# Fitting a nanobody to hydroxymethylpyrimidine kinase

The nanobody covers a patch of hydroxymethylpyrimidine kinase from Pseudomonadota where helices meet loops, mixing charged and hydrophobic side chains with exposed backbone. All structures and binding outcomes here are computed predictions, and none comes from an assay.

Target sequence: MAVKRVLVIAGSDPSGGAGIARDVATLAAIGVEAAPVITAITAQTHERFAGFEAVRPEMVRAQIDAALVSGGIGAVKIGMLATAEIAAQVSEALANCERLPVVLDPVLASSSGGTLLDEEGRQVLRERLLPRVFLLTPNLGETAILTGMPAAPTAAGAKAQAERLHALGCRRVLVKDGHGSGEQSSDLLYVEGEQSVAFSAPRRSGSARGTGCTLSSAIAGQLARGMALEDAIRAARAQVLARLQAVAP

Starting nanobody: QVQLAESGGGLVQAGGSLRLSCAASGRTFSIIAMGWFRQAPGKERDFVAGILLSSGSAYYADSVKGRFTITRDNYKNTLYLQMDSLKPEDTAVYYCKGVTQEDDVPGLVDVWGQGTLVTVSS

Structure prediction before any mutation:
């Protein structure tokens, strides 16, 4: 059986903690190759974000097209898009690839506070990408931005935000750490027309950048291998745990 | 299901030309990209040229750029490779590949033809 690849559309992060390098490393750890497409070059450390320079939209499109022609693509992971024009090019490039499952990590701001996608880009994401994705993996802050609803660290609030995302065309939403606090940390999967599924573990002290990138790219990798979504999420969560343990003091 | 059939291979003198054809049949609407690969004896199968059907954008390996031209007849569902200024190192079995979407398989699926031999004599 030919090894499937994941088309990874993301920005670079020179710290290696997040971004396209983290995605490639995550995929390599499960034996999945990446077809990397760089959207932006960021200047950041684990502690500080200095800025980014977006790749020209036509060059982003050319990277995607080259990867598609090479074949063997089993899934897509989208992270940082940087600009409205890049988001539009990504949407156009994928329009004729309906069978490709797309995992979208809606990267809107850096963890250190910088804006990574402005309002024009966020609107393109809502209107053109959300209806296309197989799985959206927002955190509570990203969910609030995308829906225009306040962050809601309750089950009822998270469900209302997920229903808003469904109305925007996104059938499957995995809300990361959907309760936001407490002794249990839960990722909540909302599939339109189905009962929600919680993936829980004891909340861990400490931090590591790129757990969202690791989670979403690992899910995309498992989907490319043919794994069903719930199992892909469980496997990806185990991989995130392994990474947290590997970098912990 | 997509089937691909290559033709047009043969023996040619260095500096000559050949035109390869790849006829696609079956669920041809499911094809998103097509291309040519080649395999010389004892070597890996190498990318030669490819075309993305939606845009018509063509991509070439450095070794053939400027000498080979990939085109597609959308009406006939046929891919062509015009090979000019042929060199002995172009000797290989040439394979047509289609990148397709299948109903029951998530992701993209590669479909290969049986190959056609091109021999370039010095």
């Amino acid at each position: 059986m030919a090894v499937k690849r994941v088309l990874v559309i993301a920005g670079s992060d020179p710290s290696g903690g997040a971004g396209i390098a983290r995605d490639v490393a995550t995929l390599a750890a499960i034996g999945v190759e990446a077809a990397p497409v760089i959207t932006a070059i960021t200047a950041q450390t684990h502690e500080r974000f200095a800025g980014f320079e977006a790749v020209r939209p036509e060059m982003v499109r050319a990277q995607i097209d080259a990867a598609l022609v090479s074949g063997g693509i089993g899934a897509v992971k989208i992270g940082m898009l940087a600009t409205a024009e890049i988001a539009a090019q990504v949407s156009e490039a994928l329009a004729n690839c309906e069978r490709l499952p797309v995992v979208l990590d809606p990267v809107l701001a850096s963890s250190s506070g910088g804006t990574l996608l402005d309002e024009e880009g966020r609107q393109v994401l809502r209107e053109r990408l959300l209806p296309r994705v197989f799985l959206l993996t927002p955190n509570l802050g990203e969910t609030a931005i995308l829906t225009g609803m306040p962050a809601a660290p309750t089950a009822a609030g998270a469900k209302a935000q997920a229903e808003r995302l469904h109305a925007l065309g996104c059938r499957r939403v995995l809300v990361k750490d959907g309760h936001g606090s407490g002794e249990q940390s839960s990722d909540l999967l909302y599939v339109e027309g189905e009962q929600s599924v919680a993936f829980s573990a004891p909340r861990r002290s400490g931090s590591a950048r790129g757990t969202g990138c690791t989670l979403s790219s690992a899910i995309a990798g498992q989907l490319a291998r043919g794994m069903a979504l719930e199992d892909a999420i469980r496997a990806a969560r185990a991989q995130v745990l392994a990474r947290l343990q590997a970098v912990a003091p | 299901q997509v089937q691909l059939a290559e033709s047009g291979g043969g023996l040619v003198q260095a500096g000559g030309s050949l035109r390869l054809s790849c006829a696609a049949s079956g669920r041809t609407f499911s094809i998103i990209a097509m291309g040519w690969f080649r395999q010389a004896p004892g070597k890996e199968r190498d990318f030669v040229a490819g075309i993305l059907l939606s845009s018509g954008s063509a991509y070439y390996a450095d070794s053939v750029k400027g000498r080979f031209t990939i085109t597609r007849d959308n009406y006939k569902n046929t891919l062509y490779l015009q090979m000019d200024s042929l060199k002995p190192e172009d000797t290989a079995v040439y394979y047509c590949k289609g990148v397709t979407q299948e109903d029951d398989v998530p992701g993209l699926v590669d479909v290969w033809g049986q190959g056609t031999l091109v021999t370039v004599s010095s």

Numbering is sequential along each chain, and residues belong to the binder unless identified as the target's. Initially, the binder's CDR1 and CDR2 loops rest around target Val69, while CDR3 reaches the target loops containing Ile73 and Arg99. Each step modifies the running best.

## Step 1

Tyr59 lies against target Asp65, Ala66 and Val69. Asp103 hydrogen-bonds through its backbone to target Arg99, which Val105 grazes. Is a gain, a loss or no change predicted from Y59M, D103P and V105I?

A predicted gain, and all three swaps carry forward. Met59 keeps the same partners, Pro103 only brushes target Arg99, and Ile105 skims target Lys4, which gains a hydrogen bond from the backbone of Pro106. The new proline may stiffen CDR3 in a useful shape, but no swap can be credited alone.

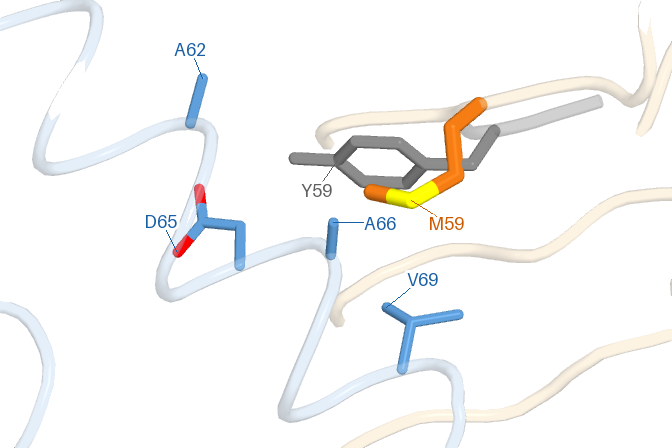
Y59M beside target Asp65, Ala66 and Val69, with the old side chain gray, the new one orange and target residues blue. Dashes in these pictures mark polar contacts in a single prediction; the text goes by what most predictions agree on, which may be fewer bonds.

## Step 2

Gln101 hydrogen-bonds to the target backbone at Asn96, Glu98 and Arg99, and rests against target Cys97 and Arg99. Should ordering Q101I be expected to give a better binder?

No, a far worse one is predicted, with no reliable bound arrangement. Isoleucine's side chain cannot form hydrogen bonds, so it probably leaves this loop's polar backbone without a partner.

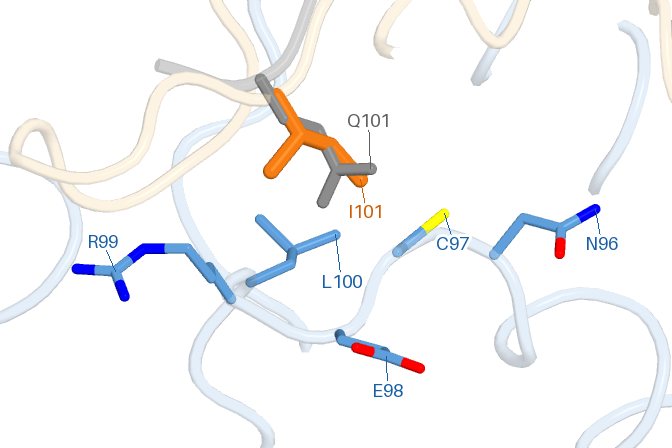
Q101I beside the target loop from Asn96 to Leu100.

## Step 3

Ala33 touches target Val69, and Leu52 touches target Asp65 and Val69. Lys97 and Gly107 hydrogen-bond to the target backbone at Ser70 and Arg99, respectively. True or false: A33E, L52I, K97G and G107N strengthen predicted binding.

False; predicted binding gets much weaker, and the binder cannot be placed with confidence. A charge beside hydrophobic target Val69 and removal of the lysine's bond are both plausible causes.

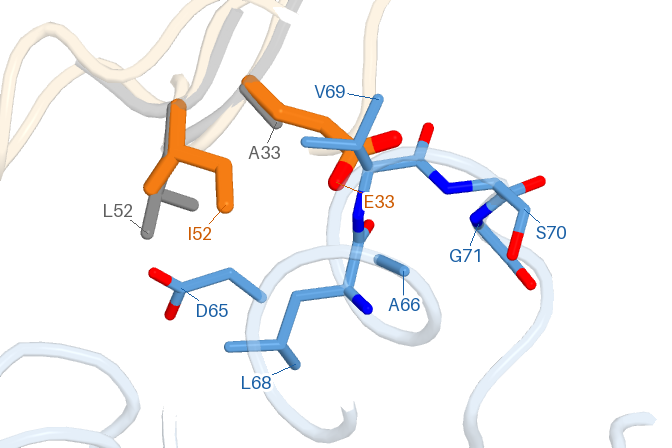
A33E and L52I, overlaid on the earlier design's pose, near target Asp65 and Val69.

## Step 4

Leu52 sits on the target helix at Asp65 and Val69. Would L52V tighten or loosen the modelled grip?

Tighten it, by prediction, so the swap joins the running best. Val52 packs against only target Asp65, and Val99 loses its packing against target Gly71. However, Ser54 now hydrogen-bonds to target Arg61, and Ser55 and Ser57 to target Asp65. The shorter side chain may let CDR2 settle with its hydroxyls within reach of these charges.

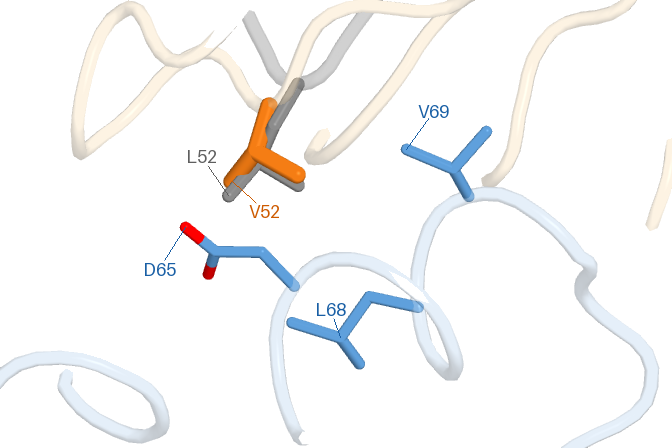
L52V beside target Asp65, Leu68 and Val69.

## Step 5

Ser54 bonds to target Arg61, while Ile105 grazes target Lys4 and Arg99, and Asp110 grazes target Ser70 through Gly72. What is the predicted outcome of S54H, I105L and D110S?

A large reduction in predicted binding. His54 bonds to target Asn96 instead, Leu105 has no lasting contact, and Ser110 stays marginal. Ser55 and Gly107 lose their hydrogen bonds, and Phe47 its packing against target Val69, suggesting a disturbance across the interface.

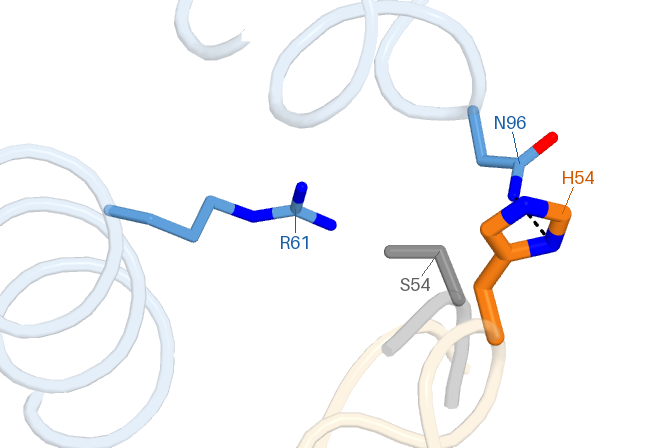
S54H with target Arg61 and Asn96.

## Step 6

Ala58 has no consistent target contact, Met59 covers target Asp65, Ala66 and Val69, and Ile105 skims target Lys4 and Arg99. Gain, loss or no change from A58T, M59Y and I105V?

A predicted loss. Thr58 and Val105 touch as little as their predecessors. Tyr59 bonds to the backbone of target Ala62 but no longer packs against target Val69. Flexible methionine may suit that hydrophobic spot better, though the accompanying swaps could also matter.

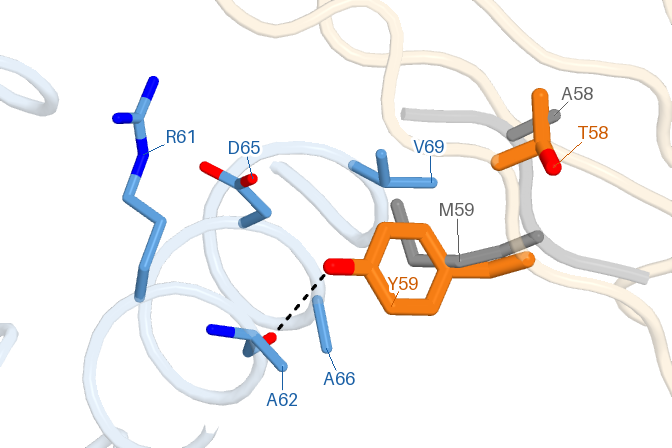
M59Y and A58T near target Ala62, Asp65, Ala66 and Val69.

## Step 7

Ser54 bonds to target Arg61, Lys97 to the backbone of target Val69 and Ser70, and Gly107 to that of target Arg99. Would ordering S54V, K97L and G107Y be expected to give a better binder?

No, the prediction is far worse. Val54 and Leu97 make only glancing contacts, and Tyr107 leans on target Gly74. All three positions lose their hydrogen bonds, as does Ser57, and Leu108 loses its bond to target Lys4. New packing, such as Phe37 against target Ser70, apparently cannot compensate.

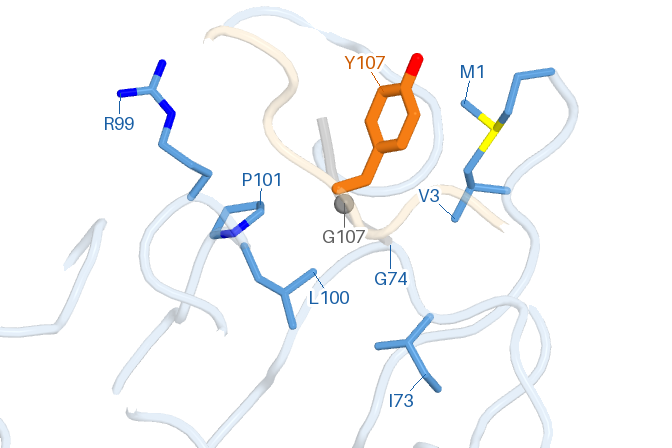
G107Y near target Ile73, Gly74 and Arg99.

## Step 8

Leu108 nestles against target Ile73 and Leu100, while its backbone bonds to target Lys4 and Ile73. True or false: L108F strengthens predicted binding.

False; computed binding is much weaker. Phe108 keeps those contacts and adds target Leu68 and Cys97, but Ser57 loses its bond to target Asp65, and Lys97 its bond to target Val69. The ring may shift the binder's seating, although the contacts do not fully explain so large a drop.

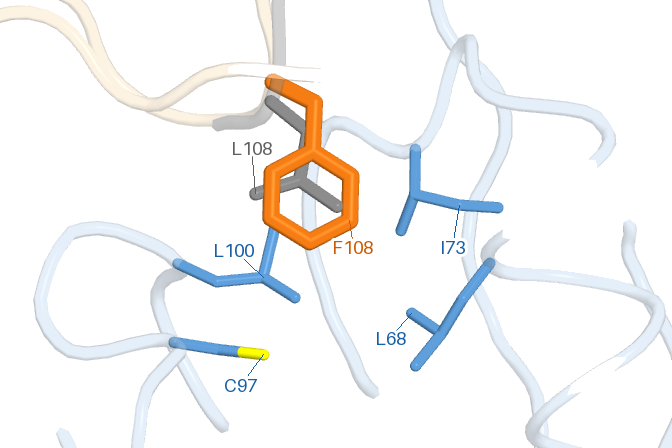
L108F among target Leu68, Ile73, Cys97 and Leu100.

## Step 9

Ile32 touches target Cys97, the backbone of Glu102 bonds to target Arg99, Ile105 grazes target Lys4 and Arg99, and Leu108 meets target Ile73 and Leu100. Would I32Y, E102Q, I105E and L108W tighten or loosen the modelled grip?

Loosen it greatly, by prediction, leaving no dependable placement. Since phenylalanine alone fares badly at 108, the larger tryptophan is a reasonable suspect.

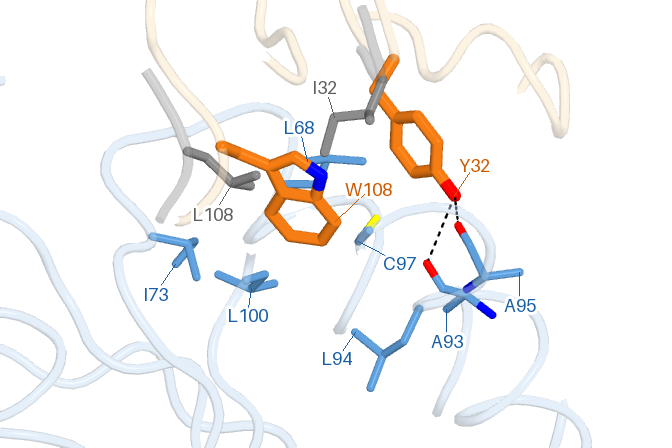
L108W and I32Y near target Ile73, Cys97 and Leu100.

## Step 10

Ile51 brushes target Val69, Ser55 bonds to target Asp65, Leu108 lies against target Ile73 and Leu100, and Asp110 skims target Ser70 through Gly72. What is predicted for I51T, S55I, L108E and D110N?

A large reduction in predicted binding, with no convincing complex. Glutamate would put a charge among hydrophobic side chains, and Ile55 lacks serine's hydroxyl; either could contribute.

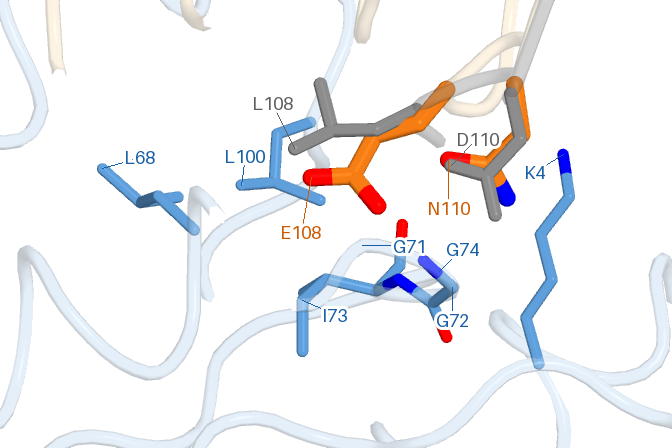
L108E and D110N, overlaid on the earlier design's pose, near target Lys4, Gly72, Ile73 and Leu100.

## Step 11

Glu102 bonds through its backbone to target Arg99. Gain, loss or no change from E102D?

No appreciable change is predicted, so the running best stands. Asp102 keeps the bond, although Leu108 loses its packing against target Ile73. A backbone contact probably depends little on the length of this acidic side chain.

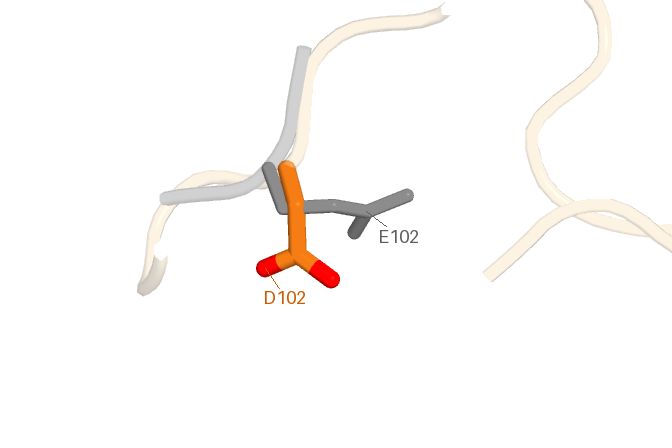
E102D, with no target residue near enough to be drawn.

## Step 12

Val52 touches target Asp65, and Gln101 bonds to the target loop around Glu98. Val99 grazes target Leu68, Val69 and Gly71, as Ile105 does target Lys4 and Arg99. Are V52R, V99M, Q101F and I105Y expected to give a better binder?

No, a far worse one is predicted, and its position is uncertain. Losing the glutamine's amide may be enough, as in step 2, and the larger side chains may add crowding.

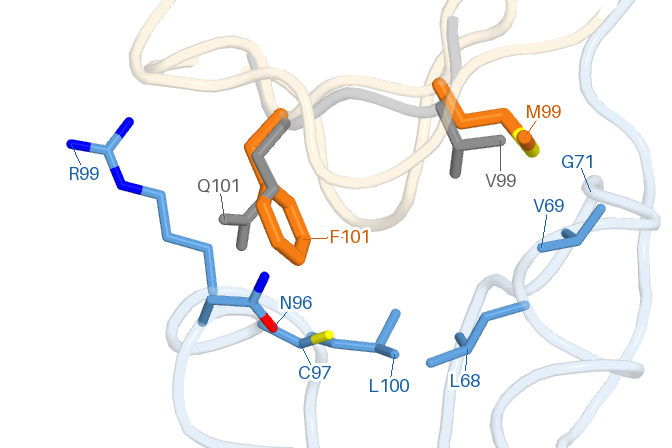
Q101F and V99M near target Val69, Asn96, Cys97 and Arg99.

## Step 13

Gly50 and Ile51 lightly contact target Val69, and Ser57 bonds to target Asp65. True or false: G50W, I51W and S57K strengthen predicted binding.

False; predicted binding falls sharply, and no trustworthy complex emerges. Lysine could in principle pair with aspartate, but two tryptophans probably crowd the helix or distort CDR2.

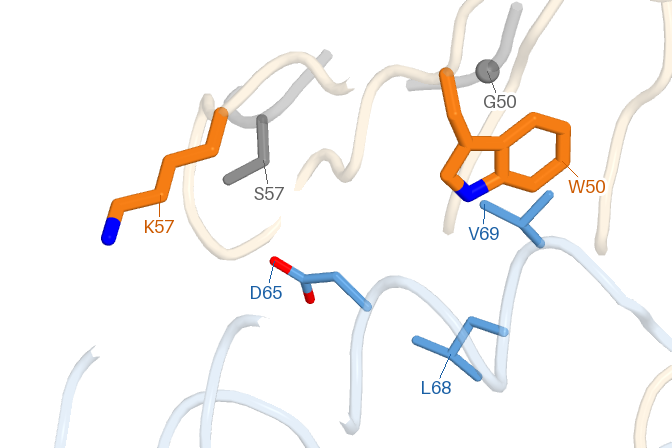
G50W and S57K beside target Asp65, Leu68 and Val69.

## Step 14

Val52 rests on target Asp65, and Leu108 on target Ile73 and Leu100. Asp104 grazes target Arg99, and Asp110 the target loop around Gly71. Would V52I, D104N, L108I and D110T tighten or loosen the modelled grip?

Loosen it severely, according to the prediction, with no reliable arrangement to inspect. These swaps look mild, but added bulk at 52, altered branching at 108 or the loss of two negative charges could each spoil the fit.

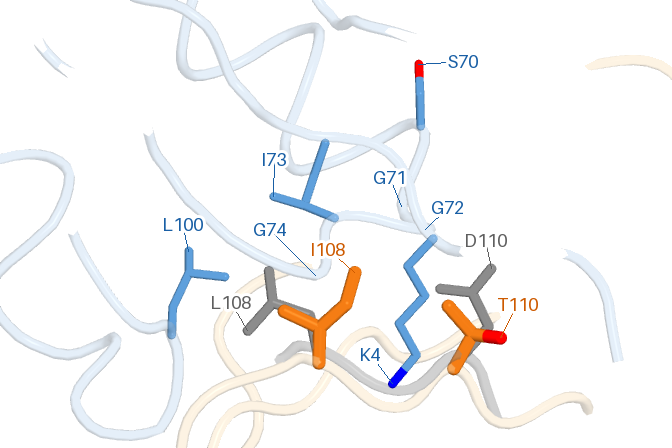
L108I and D110T, overlaid on the earlier design's pose, near target Lys4, Gly71, Ile73 and Leu100.

## Step 15

Ile51 brushes target Val69, and Leu53 has no lasting contact. Ser54 bonds to target Arg61, and the backbone of Pro106 to target Lys4. What is the predicted outcome of I51L, L53F, S54Y and P106W?

An improvement in predicted binding, and all four swaps are kept. Tyr54 hydrogen-bonds to target Asp65 and lies against target Asp65, Glu92 and Ala93. Trp106 covers target Arg99, Pro101 and Phe134, while the backbone of Ile105 gains a bond to target Arg99. Leu51 and Phe53 add no contacts, so the rings at 54 and 106 are the likeliest contributors, though neither is tested alone.

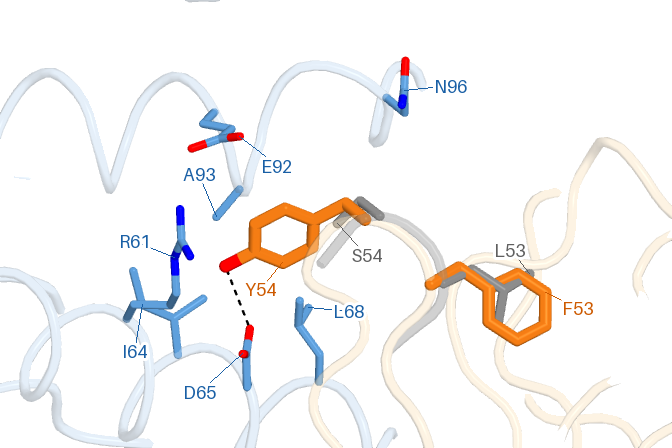
S54Y and L53F near target Arg61, Asp65, Glu92 and Ala93.

## The resulting design

The overall best combines Y59M, D103P and V105I from step 1, L52V from step 4, and I51L, L53F, S54Y and P106W from step 15. It is predicted to bind far better than the start, with a confidently modelled interface.

Final sequence: QVQLAESGGGLVQAGGSLRLSCAASGRTFSIIAMGWFRQAPGKERDFVAGLVFYSGSAMYADSVKGRFTITRDNYKNTLYLQMDSLKPEDTAVYYCKGVTQEPDIWGLVDVWGQGTLVTVSS

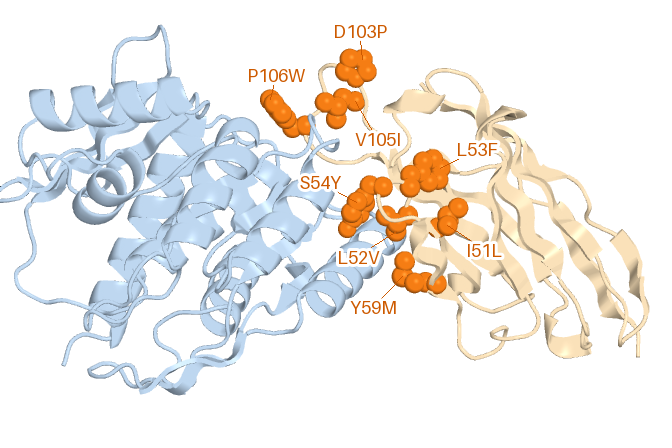
The final complex, with the target pale blue, the binder pale orange and side chains that differ from the start as orange spheres.

## What this target wants

Along the target's loops, the predictions favor hydrogen bonds to exposed backbone, made by the side chains of Gln101 and Lys97 and the backbones of Gly107 and Leu108. Single swaps argue most clearly for keeping glutamine at 101 and leucine at 108.

On the helix, they favor a compact valine at 52, hydroxyls at 54, 55 and 57 facing target Asp65, and nonpolar Ala33, Phe47 and Met59 around target Val69. Aromatic rings fit at 54 and 106 in the combination tried.

The predictions argue against hydrophobic replacements at 101 and extra bulk at 108. Less certainly, because the evidence comes from combined swaps, they also disfavor charges at 33 or 108, tryptophans at 50 and 51, and replacing Lys97 and Gly107.